# Substitutions in a nanobody directed at an Actinomycetota PqqD family protein

Target, a PqqD family protein from Actinomycetota (possibly a single domain of it): MRASSAYEIKHVRGGVAPALLADPSRVDQVEVLELESGEVVLLWDLGAADARRVVRALREELLTLEAEQFIARCRALDAQLAGGAGGLR

Starting nanobody (VHH): AVQLQASGGGFVQPGGSLRLSCAASGFTVSSYNMGWFRQAPGKEREFVSAIRVYGGNTYYADSVKGRFTISRDNSKNTVYLQMNSLRAEDTATYYCAATESGGSFLRDAPYWGQGTQVTVSS

Folding the sequences together gives this model.
Amino acid sequence: MRASSAYEIKHVRGGVAPALLADPSRVDQVEVLELESGEVVLLWDLGAADARRVVRALREELLTLEAEQFIARCRALDAQLAGGAGGLR
Amino acid sequence: AVQLQASGGGFVQPGGSLRLSCAASGFTVSSYNMGWFRQAPGKEREFVSAIRVYGGNTYYADSVKGRFTISRDNSKNTVYLQMNSLRAEDTATYYCAATESGGSFLRDAPYWGQGTQVTVSS
């Protein structure tokens, strides 16, 4: 199954300014939802710059990966963010 | 030390209600993403509900949407799960979980309560 048939990514920007004018220090919310069950699989609170990079990468991978590969990628990215490695593409 | 204590389970007839509590010590519930999972014998642990730090947004599995309500009482350092219109399929051990406000997979949370049994049977 393609990841885009199984998951949805939501990005809620912090603050009221348009994204181009957003303060890089604002906290954005990034969520991954499993469509079949309604489970919120992943909850991230990220700075705006990190959120944009993460969302762009995951949306590309959502279109190209199988569902299991996408979740594995999300787990790996989560471990990198917790460790402070910043391994985003 | 961080501890979570789930309570409020019991026996109830179909259509009945229960309120589960997850009392926290060693951290403030308003600073953690919190959630409920459940597991019936022979089944995998299943997501039920979550409440997040930022925005206070709530999330529900489709199987419980409209029947269960998650809430947080900061004065008691406790998260609740109000379960209404209970069904036999809701029979399980219910676990609460917590992870830091920076987020992560709640299913992989570092802190879990011991669980409380909910049995829905006529």

The site centred on target strand residues Gln29, Glu31 and Val41 to Asp45, flanked by a loop bearing Glu39 and Val40 and a helix bearing Cys74, Arg75 and Asp78. The binder's CDR2 lay across the strands, while CDR3 paired with their backbone and reached the helix.

Residues are numbered sequentially along each chain, without an antibody numbering scheme. All structures and binding outcomes are predictions, with no experimental measurements behind them.

## Round 1: Y54I

The starting design served as the first lead. Y54I replaced a CDR2 tyrosine that rested against target Val27 and Asp45 and hydrogen-bonded to Gln29 through its backbone. With this substitution included, the binder was predicted to track the current lead closely, and the lead was unchanged. Ile54 kept the same contacts, suggesting that the aromatic ring was dispensable, and binder Asn57 gained a hydrogen bond to target Gln29.

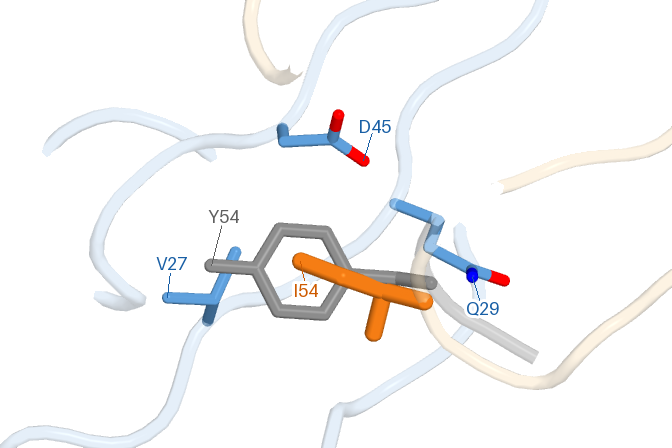
Y54I, with the old side chain in gray, the new one in orange, and target Val27, Gln29 and Asp45 in blue. Each close-up shows one of several predicted models, with close polar atoms joined by dashes; the description keeps to bonds found in a majority of the models.

## Round 2: Y54V, G55R, G103R

Y54V shortened the same tyrosine, while G55R and G103R replaced glycines that grazed the target, at Gln29 and around Trp44 and Asp78 respectively. The variant was the stronger predicted binder and became the current lead.

Arg55 hydrogen-bonded to target Gln29 and the backbone of Ser25 and Val27. Binder Val54 and Asn57 also bonded to that glutamine, whereas Arg103 found no stable partner. The added CDR2 bonds may explain the gain, although no substitution was isolated.

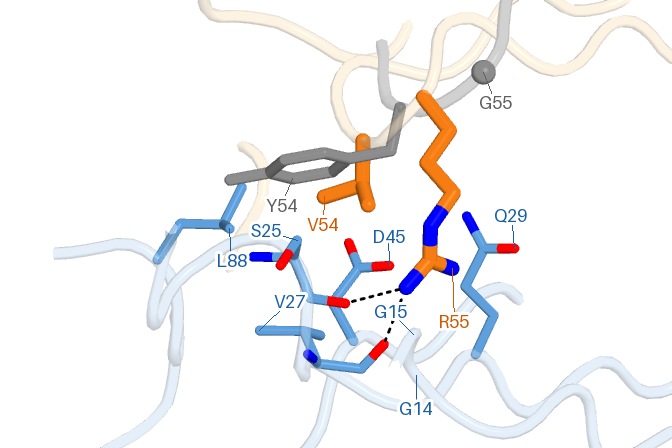
Y54V and G55R beside target Ser25, Val27, Gln29 and Asp45.

## Round 3: V54Y, N57F, L106F

V54Y and N57F altered CDR2 residues bonded to target Gln29, and L106F enlarged a CDR3 leucine that brushed target Val41. The variant likely ranked far below the current lead as a binder and was dropped. It could not be placed reliably on the target, leaving the cause open, although phenylalanine cannot reproduce asparagine's side-chain hydrogen bonding.

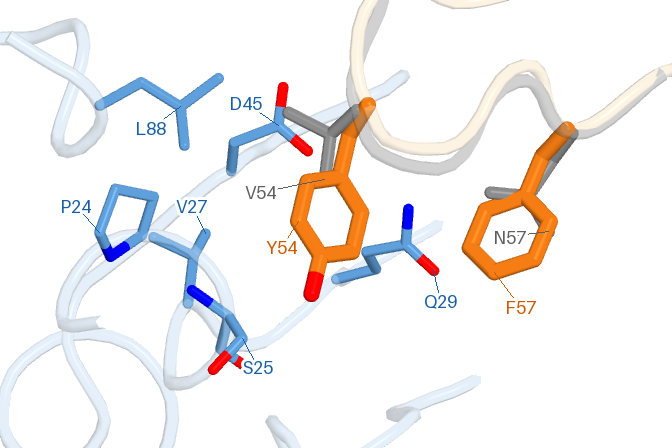
V54Y and N57F, overlaid on the lead's pose, near target Val27, Gln29 and Asp45.

## Round 4: S104G

S104G removed a CDR3 side chain that lay against target Leu42 and Trp44, at a position hydrogen-bonded to Trp44, Asp78 and the Leu43 backbone. With glycine here, the binder was expected to outbind the current lead, which it replaced.

Gly104 kept the pairing with target Leu43 and bonded to Asp78 through its own backbone. Binder Arg103 now touched target Ala82, though close to the like-charged Arg89. Glycine's small size and flexibility probably let the loop settle more comfortably against the strand.

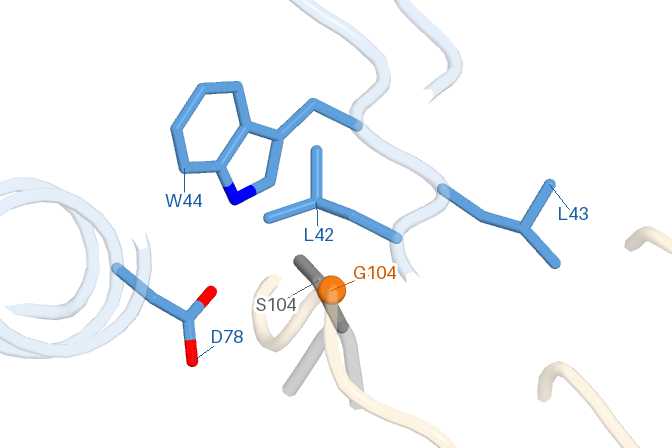
S104G against target Leu42, Leu43, Trp44 and Asp78.

## Round 5: G102M, R103V, L106V

In CDR3, G102M and L106V changed residues in light contact with target Asp78 and Val41, respectively. R103V replaced an arginine that by now formed a salt bridge with target Asp78. The variant was a far weaker predicted binder than the current lead and was discarded. No dependable complex emerged, so crowding at position 102 or stiffening by the branched valines remained only possibilities.

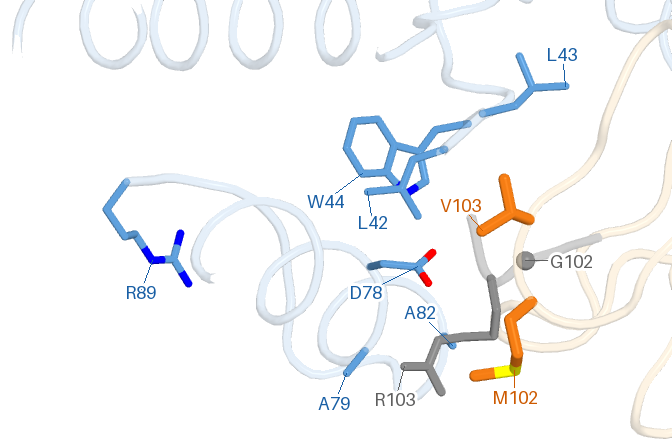
R103V and G102M near target Trp44, Asp78, Ala82 and Arg89.

## Round 6: Y59N, G104D, D108G

Y59N replaced a CDR2 ring lying on target Glu31, Val40 and Leu43. G104D changed the glycine bonded to target Leu43 and Asp78, and D108G removed a salt bridge to target Arg75. The prediction put this variant far below the current lead, which was retained. The binding mode was unresolved, but placing an acid beside target Asp78 while deleting a charge pair was plausibly costly.

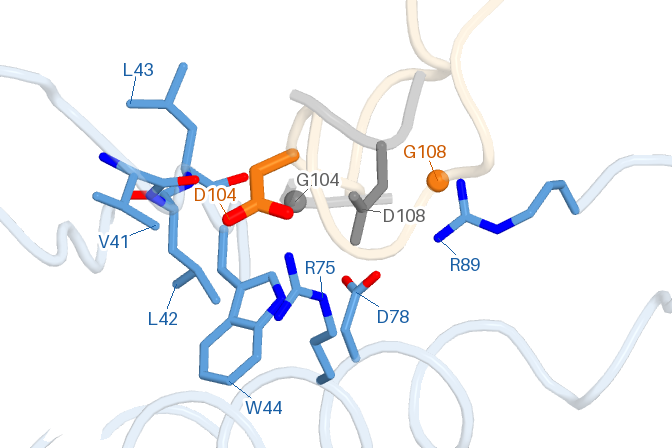
G104D and D108G, overlaid on the lead's pose, near target Leu43, Arg75 and Asp78.

## Round 7: A50I, V54Y, R103G

A50I enlarged a CDR2 alanine that scarcely reached target Val40. V54Y restored tyrosine beside target Val27, Gln29 and Asp45, and R103G removed the arginine near target Asp78, Ala82 and Arg89. With these included, the binder was predicted to outbind the current lead, and all three were carried forward.

Ile50 packed against target Val40, while binder Gly102 and Leu106 gained backbone pairing with target Asp45 and Val41, respectively. Tyr54 held no steady contact, and binder Arg55, Tyr59 and Gly104 lost interactions with target Gln29, Leu43 and Asp78, in that order. Better hydrophobic packing and longer strand pairing may together have outweighed these losses.

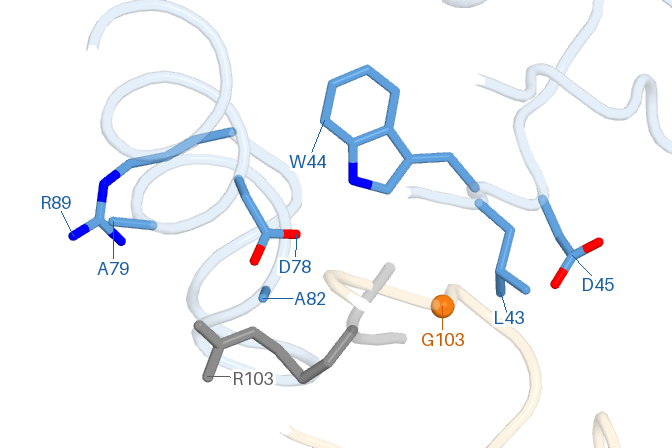
R103G near target Asp45, Asp78, Ala82 and Arg89.

## Round 8: Y59H

Y59H replaced the CDR2 tyrosine that hydrogen-bonded to target Glu31 and lay against both it and Val40. The variant was the weaker predicted binder and was not kept. His59 made the same contacts, so these did not explain the decline. Elsewhere, binder Tyr54 gained a backbone hydrogen bond to target Gln29, and binder Gly102 lost one to target Asp45, which may have contributed.

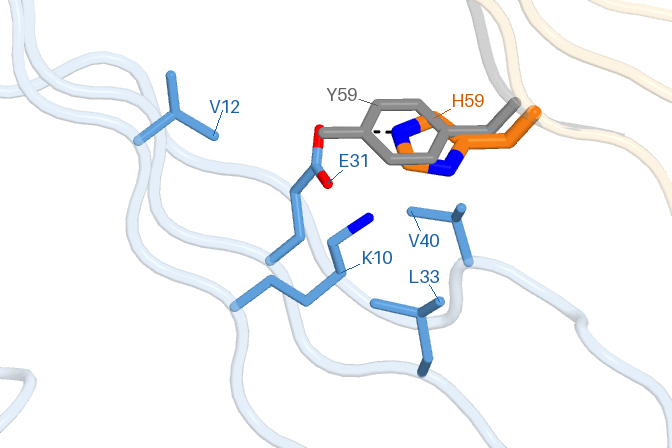
Y59H beside target Glu31, Leu33 and Val40.

## Round 9: R52L, G104V, F105I

R52L removed CDR2 salt bridges to target Glu31 and Asp45, and G104V added bulk at the pairing with target Leu43. F105I replaced the CDR3 ring seated between the target's strand and helix. The variant likely ranked far below the current lead and was set aside. It had no reliable docked arrangement; lost charge pairing and a poorer CDR3 fit could both have been responsible.

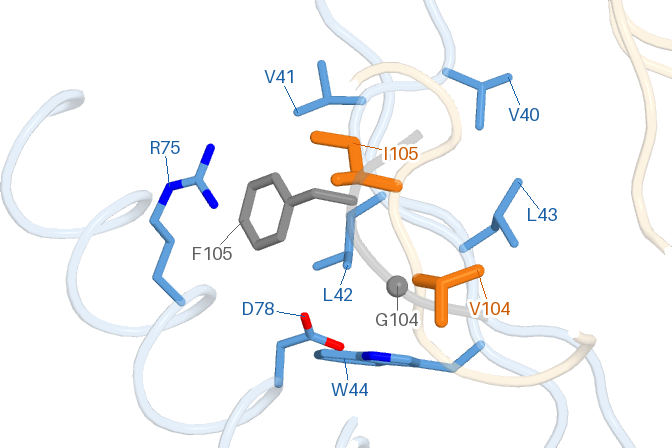
F105I and G104V, overlaid on the lead's pose, near target Leu42, Leu43, Arg75 and Asp78.

## Round 10: L106F

L106F, now made alone, changed the leucine whose backbone paired with target Val41. With it included, the binder was predicted to underperform the current lead by a wide margin, so leucine stayed.

Phe106 kept the pairing and touched target Leu43, and binder Tyr54 met target Gln29, but binder Gly102 lost a hydrogen bond to target Asp45. The larger ring may have strained the loop, although the contacts hardly accounted for so large a drop. It may also have contributed in round 3.

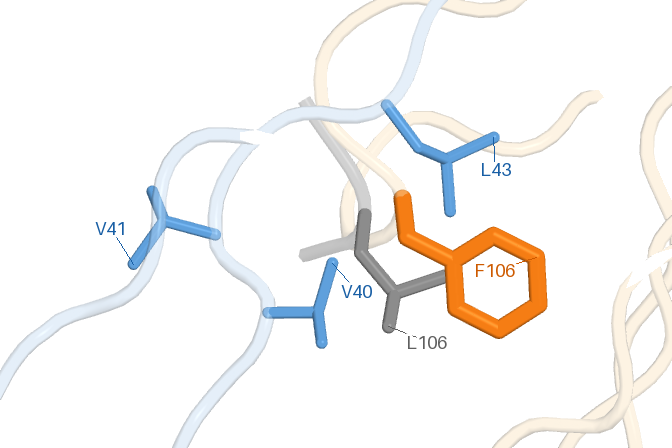
L106F beside target Val40, Val41 and Leu43.

## Round 11: R55S, G104A, R107W

R55S shortened an arginine bonded to the target Val27 backbone, G104A added a methyl group beside target Leu43, and R107W removed a CDR3 salt bridge to target Glu39. The variant was computed to bind far more weakly than the current lead and was dropped. Its placement was uncertain, but lost polar contacts and crowding at the strand were both plausible causes.

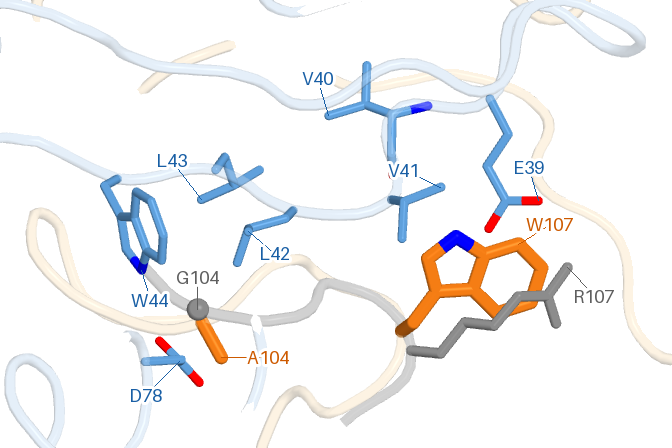
G104A and R107W, overlaid on the lead's pose, near target Glu39, Leu43 and Trp44.

## Round 12: Y54I, G102R, D108F

Y54I changed a tyrosine now without a stable partner, G102R replaced the glycine paired with target Asp45, and D108F removed the acid facing target Arg75. The variant likely ranked far below the current lead and was not pursued. No convincing complex was obtained. Because Y54I had been neutral in round 1, the CDR3 substitutions were the likelier causes.

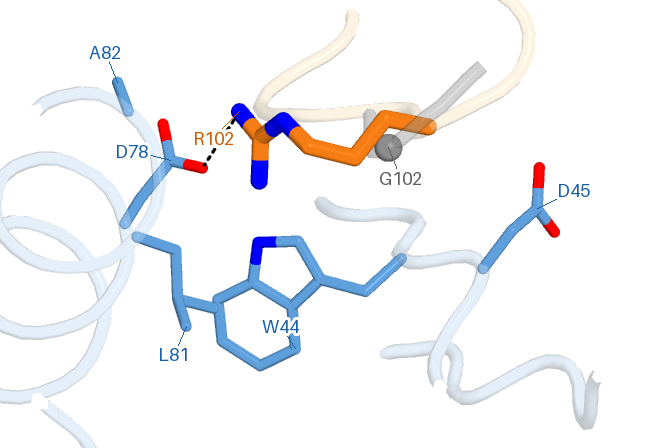
G102R near target Trp44, Asp45 and Asp78.

## Round 13: N33E, S101D, R107T

N33E altered a CDR1 residue resting on target Leu43, S101D changed a CDR3 serine that skimmed target Asp45, and R107T removed the partner of target Glu39. With these included, the binder was expected to fall far short of the current lead, which stood. The pose was undetermined, but each substitution made the binder more negative, which probably suited this largely acidic site poorly.

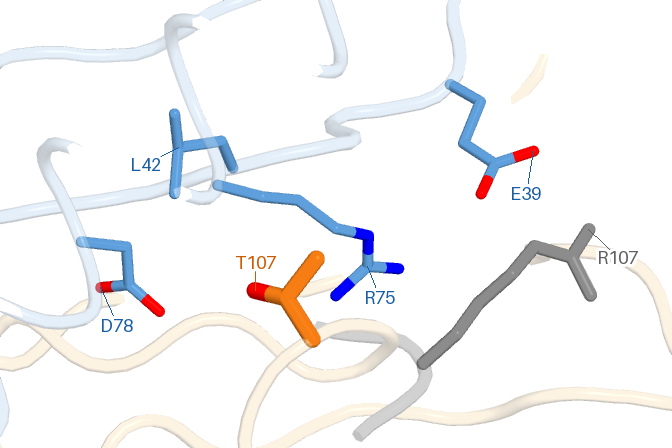
R107T, overlaid on the lead's pose, near target Glu39 and Arg75.

## Round 14: Y59F, T99A, D108N

Y59F took the hydroxyl from the tyrosine bonded to target Glu31, T99A trimmed a CDR3 residue just touching target Leu43, and D108N neutralized the partner of target Arg75. The variant was a far weaker predicted binder than the current lead and was discarded. No trustworthy pose was available, but such conservative changes suggested that the hydroxyl, the charge or both mattered.

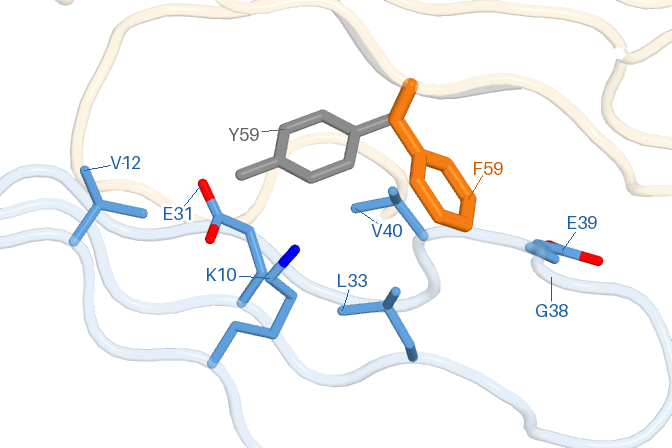
Y59F, overlaid on the lead's pose, near target Glu31 and Val40.

## Round 15: R52S, G102R, G104V

R52S removed the arginine bridging target Glu31 and Asp45, while G102R and G104V added side chains where CDR3 paired with target Asp45 and Leu43. Predicted binding ranked far below that of the current lead, which was kept. The variant could not be positioned with confidence, possibly because the salt bridges and strand pairing were disturbed together.

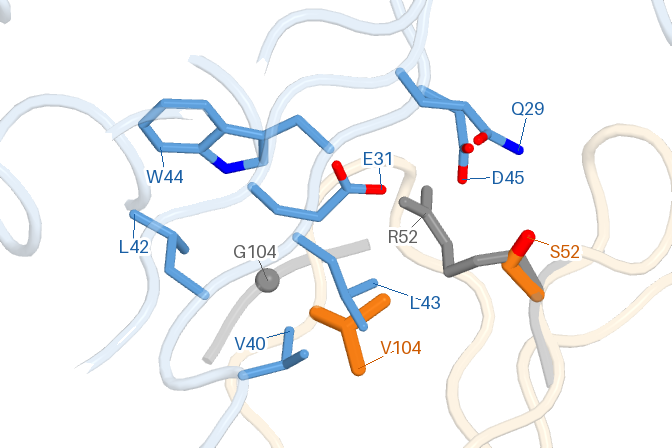
R52S and G104V, overlaid on the lead's pose, near target Glu31, Leu43 and Asp45.

## Round 16: F105M

F105M replaced the ring nestled among target Val41, Leu42, Ile71, Cys74, Arg75 and Asp78. With methionine here, the binder was predicted to underperform the current lead greatly, and phenylalanine was retained. Met105 gained a backbone hydrogen bond to target Asp78 but no longer reached Val41, Ile71 or Cys74. A slender, flexible chain apparently filled this pocket less well than a broad ring.

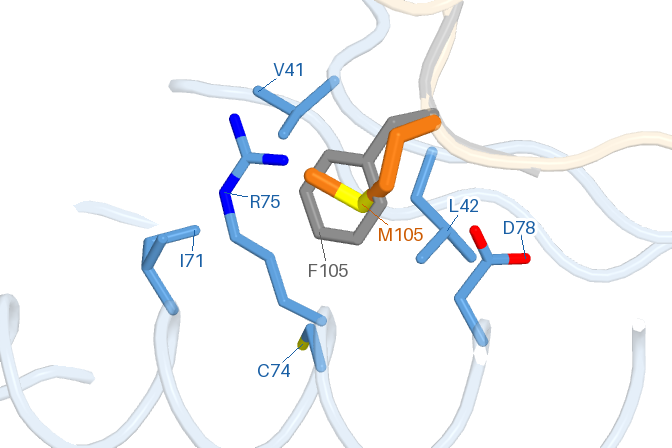
F105M among target Val41, Leu42, Ile71, Cys74, Arg75 and Asp78.

## Round 17: Y54I, N57S, G104S

Y54I changed the unengaged tyrosine, N57S shortened a residue bonded to target Gln29, and G104S returned serine to the position paired with target Leu43. The variant was modelled as a far weaker binder than the current lead and was dropped. Its binding geometry was unclear. The result agreed with the preference for glycine in round 4, but early leads had accommodated Ser104, so N57S or the combination may also have mattered.

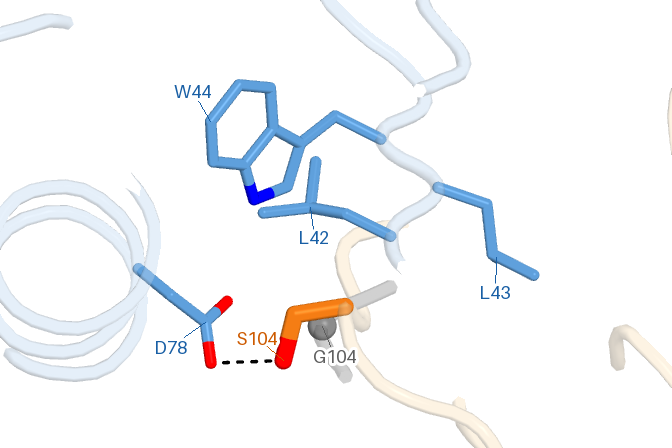
G104S against target Leu42, Leu43, Trp44 and Asp78.

## Round 18: N33S, R55M, S101A

N33S shortened the CDR1 residue on target Leu43, R55M replaced the arginine bonded to the target Val27 backbone, and S101A changed a serine at the fringe of target Asp45. The variant likely ranked above the current lead as a binder and succeeded it.

Met55 lay against target Val12, Arg13, Gly14 and Gln29. Ser33 had no stable contact and Ala101 remained peripheral, while binder Leu106 now met target Leu43. The methionine packing was a plausible source of the gain, but it was not tested separately.

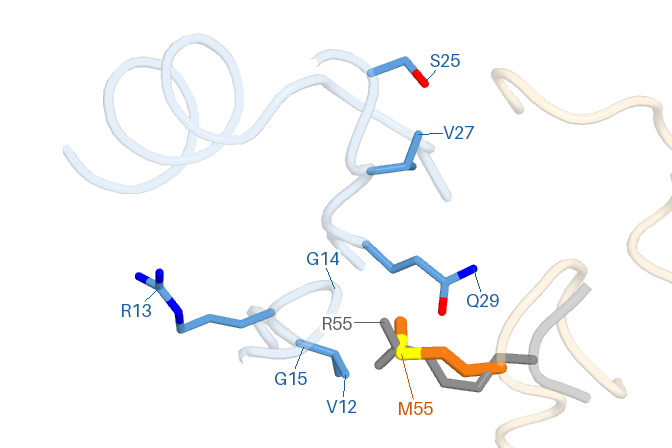
R55M near target Val12, Arg13, Gly14, Val27 and Gln29.

## Round 19: E100Q, G103R, F105L

In CDR3, E100Q changed a residue with no lasting target contact, G103R replaced a glycine skimming target Leu43 to Asp45, and F105L replaced the pocket-filling ring. With these included, the binder was expected to underperform the current lead severely, and none was kept.

Leu105 reached only target Leu42, while Gln100 and Arg103 added little. Binder Arg52 gained packing against target Glu31, but binder Phe47, Met55 and Leu106 lost interactions with target Val40, Arg13 and Val41, respectively. An underfilled pocket would be consistent with round 16, though the other substitutions may have contributed.

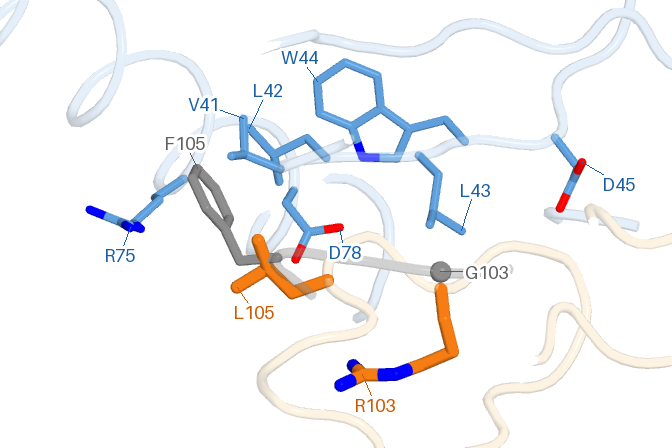
F105L and G103R near target Val41, Leu42, Arg75 and Asp78.

## The best design and what the target favors

The round 18 variant was the best overall, with a confidently modelled interface and far better predicted binding than the start. It carried N33S, A50I, G55M, S101A and S104G.

Final nanobody: AVQLQASGGGFVQPGGSLRLSCAASGFTVSSYSMGWFRQAPGKEREFVSIIRVYMGNTYYADSVKGRFTISRDNSKNTVYLQMNSLRAEDTATYYCAATEAGGGFLRDAPYWGQGTQVTVSS

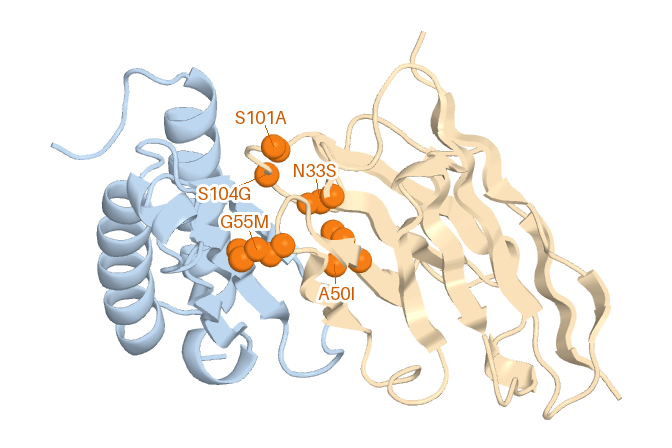
The final complex, with the target in pale blue, the binder in pale orange and side chains differing from the start as orange spheres.

The predictions favored a CDR3 that lay along the target strand, with the backbones of binder Gly102, Gly104 and Leu106 paired to target Asp45, Leu43 and Val41. Single substitutions supported glycine at binder position 104, an aromatic ring at 105, leucine over phenylalanine at 106 and tyrosine over histidine at 59.

Around this core, the favored designs matched the target's charges, with binder Arg52 facing Glu31 and Asp45, binder Arg107 facing Glu39, and binder Asp108 facing Arg75. Hydrophobic side chains at binder positions 50 and 55 added packing near target Val40 and Val12. These preferences rested on combined substitutions and were less certain, while position 54 appeared tolerant. Overall, the predictions argued against adding bulk at binder positions 102, 104 or 106, replacing the ring at 105, breaking those salt bridges, or bringing more negative charge to the acidic parts of the site.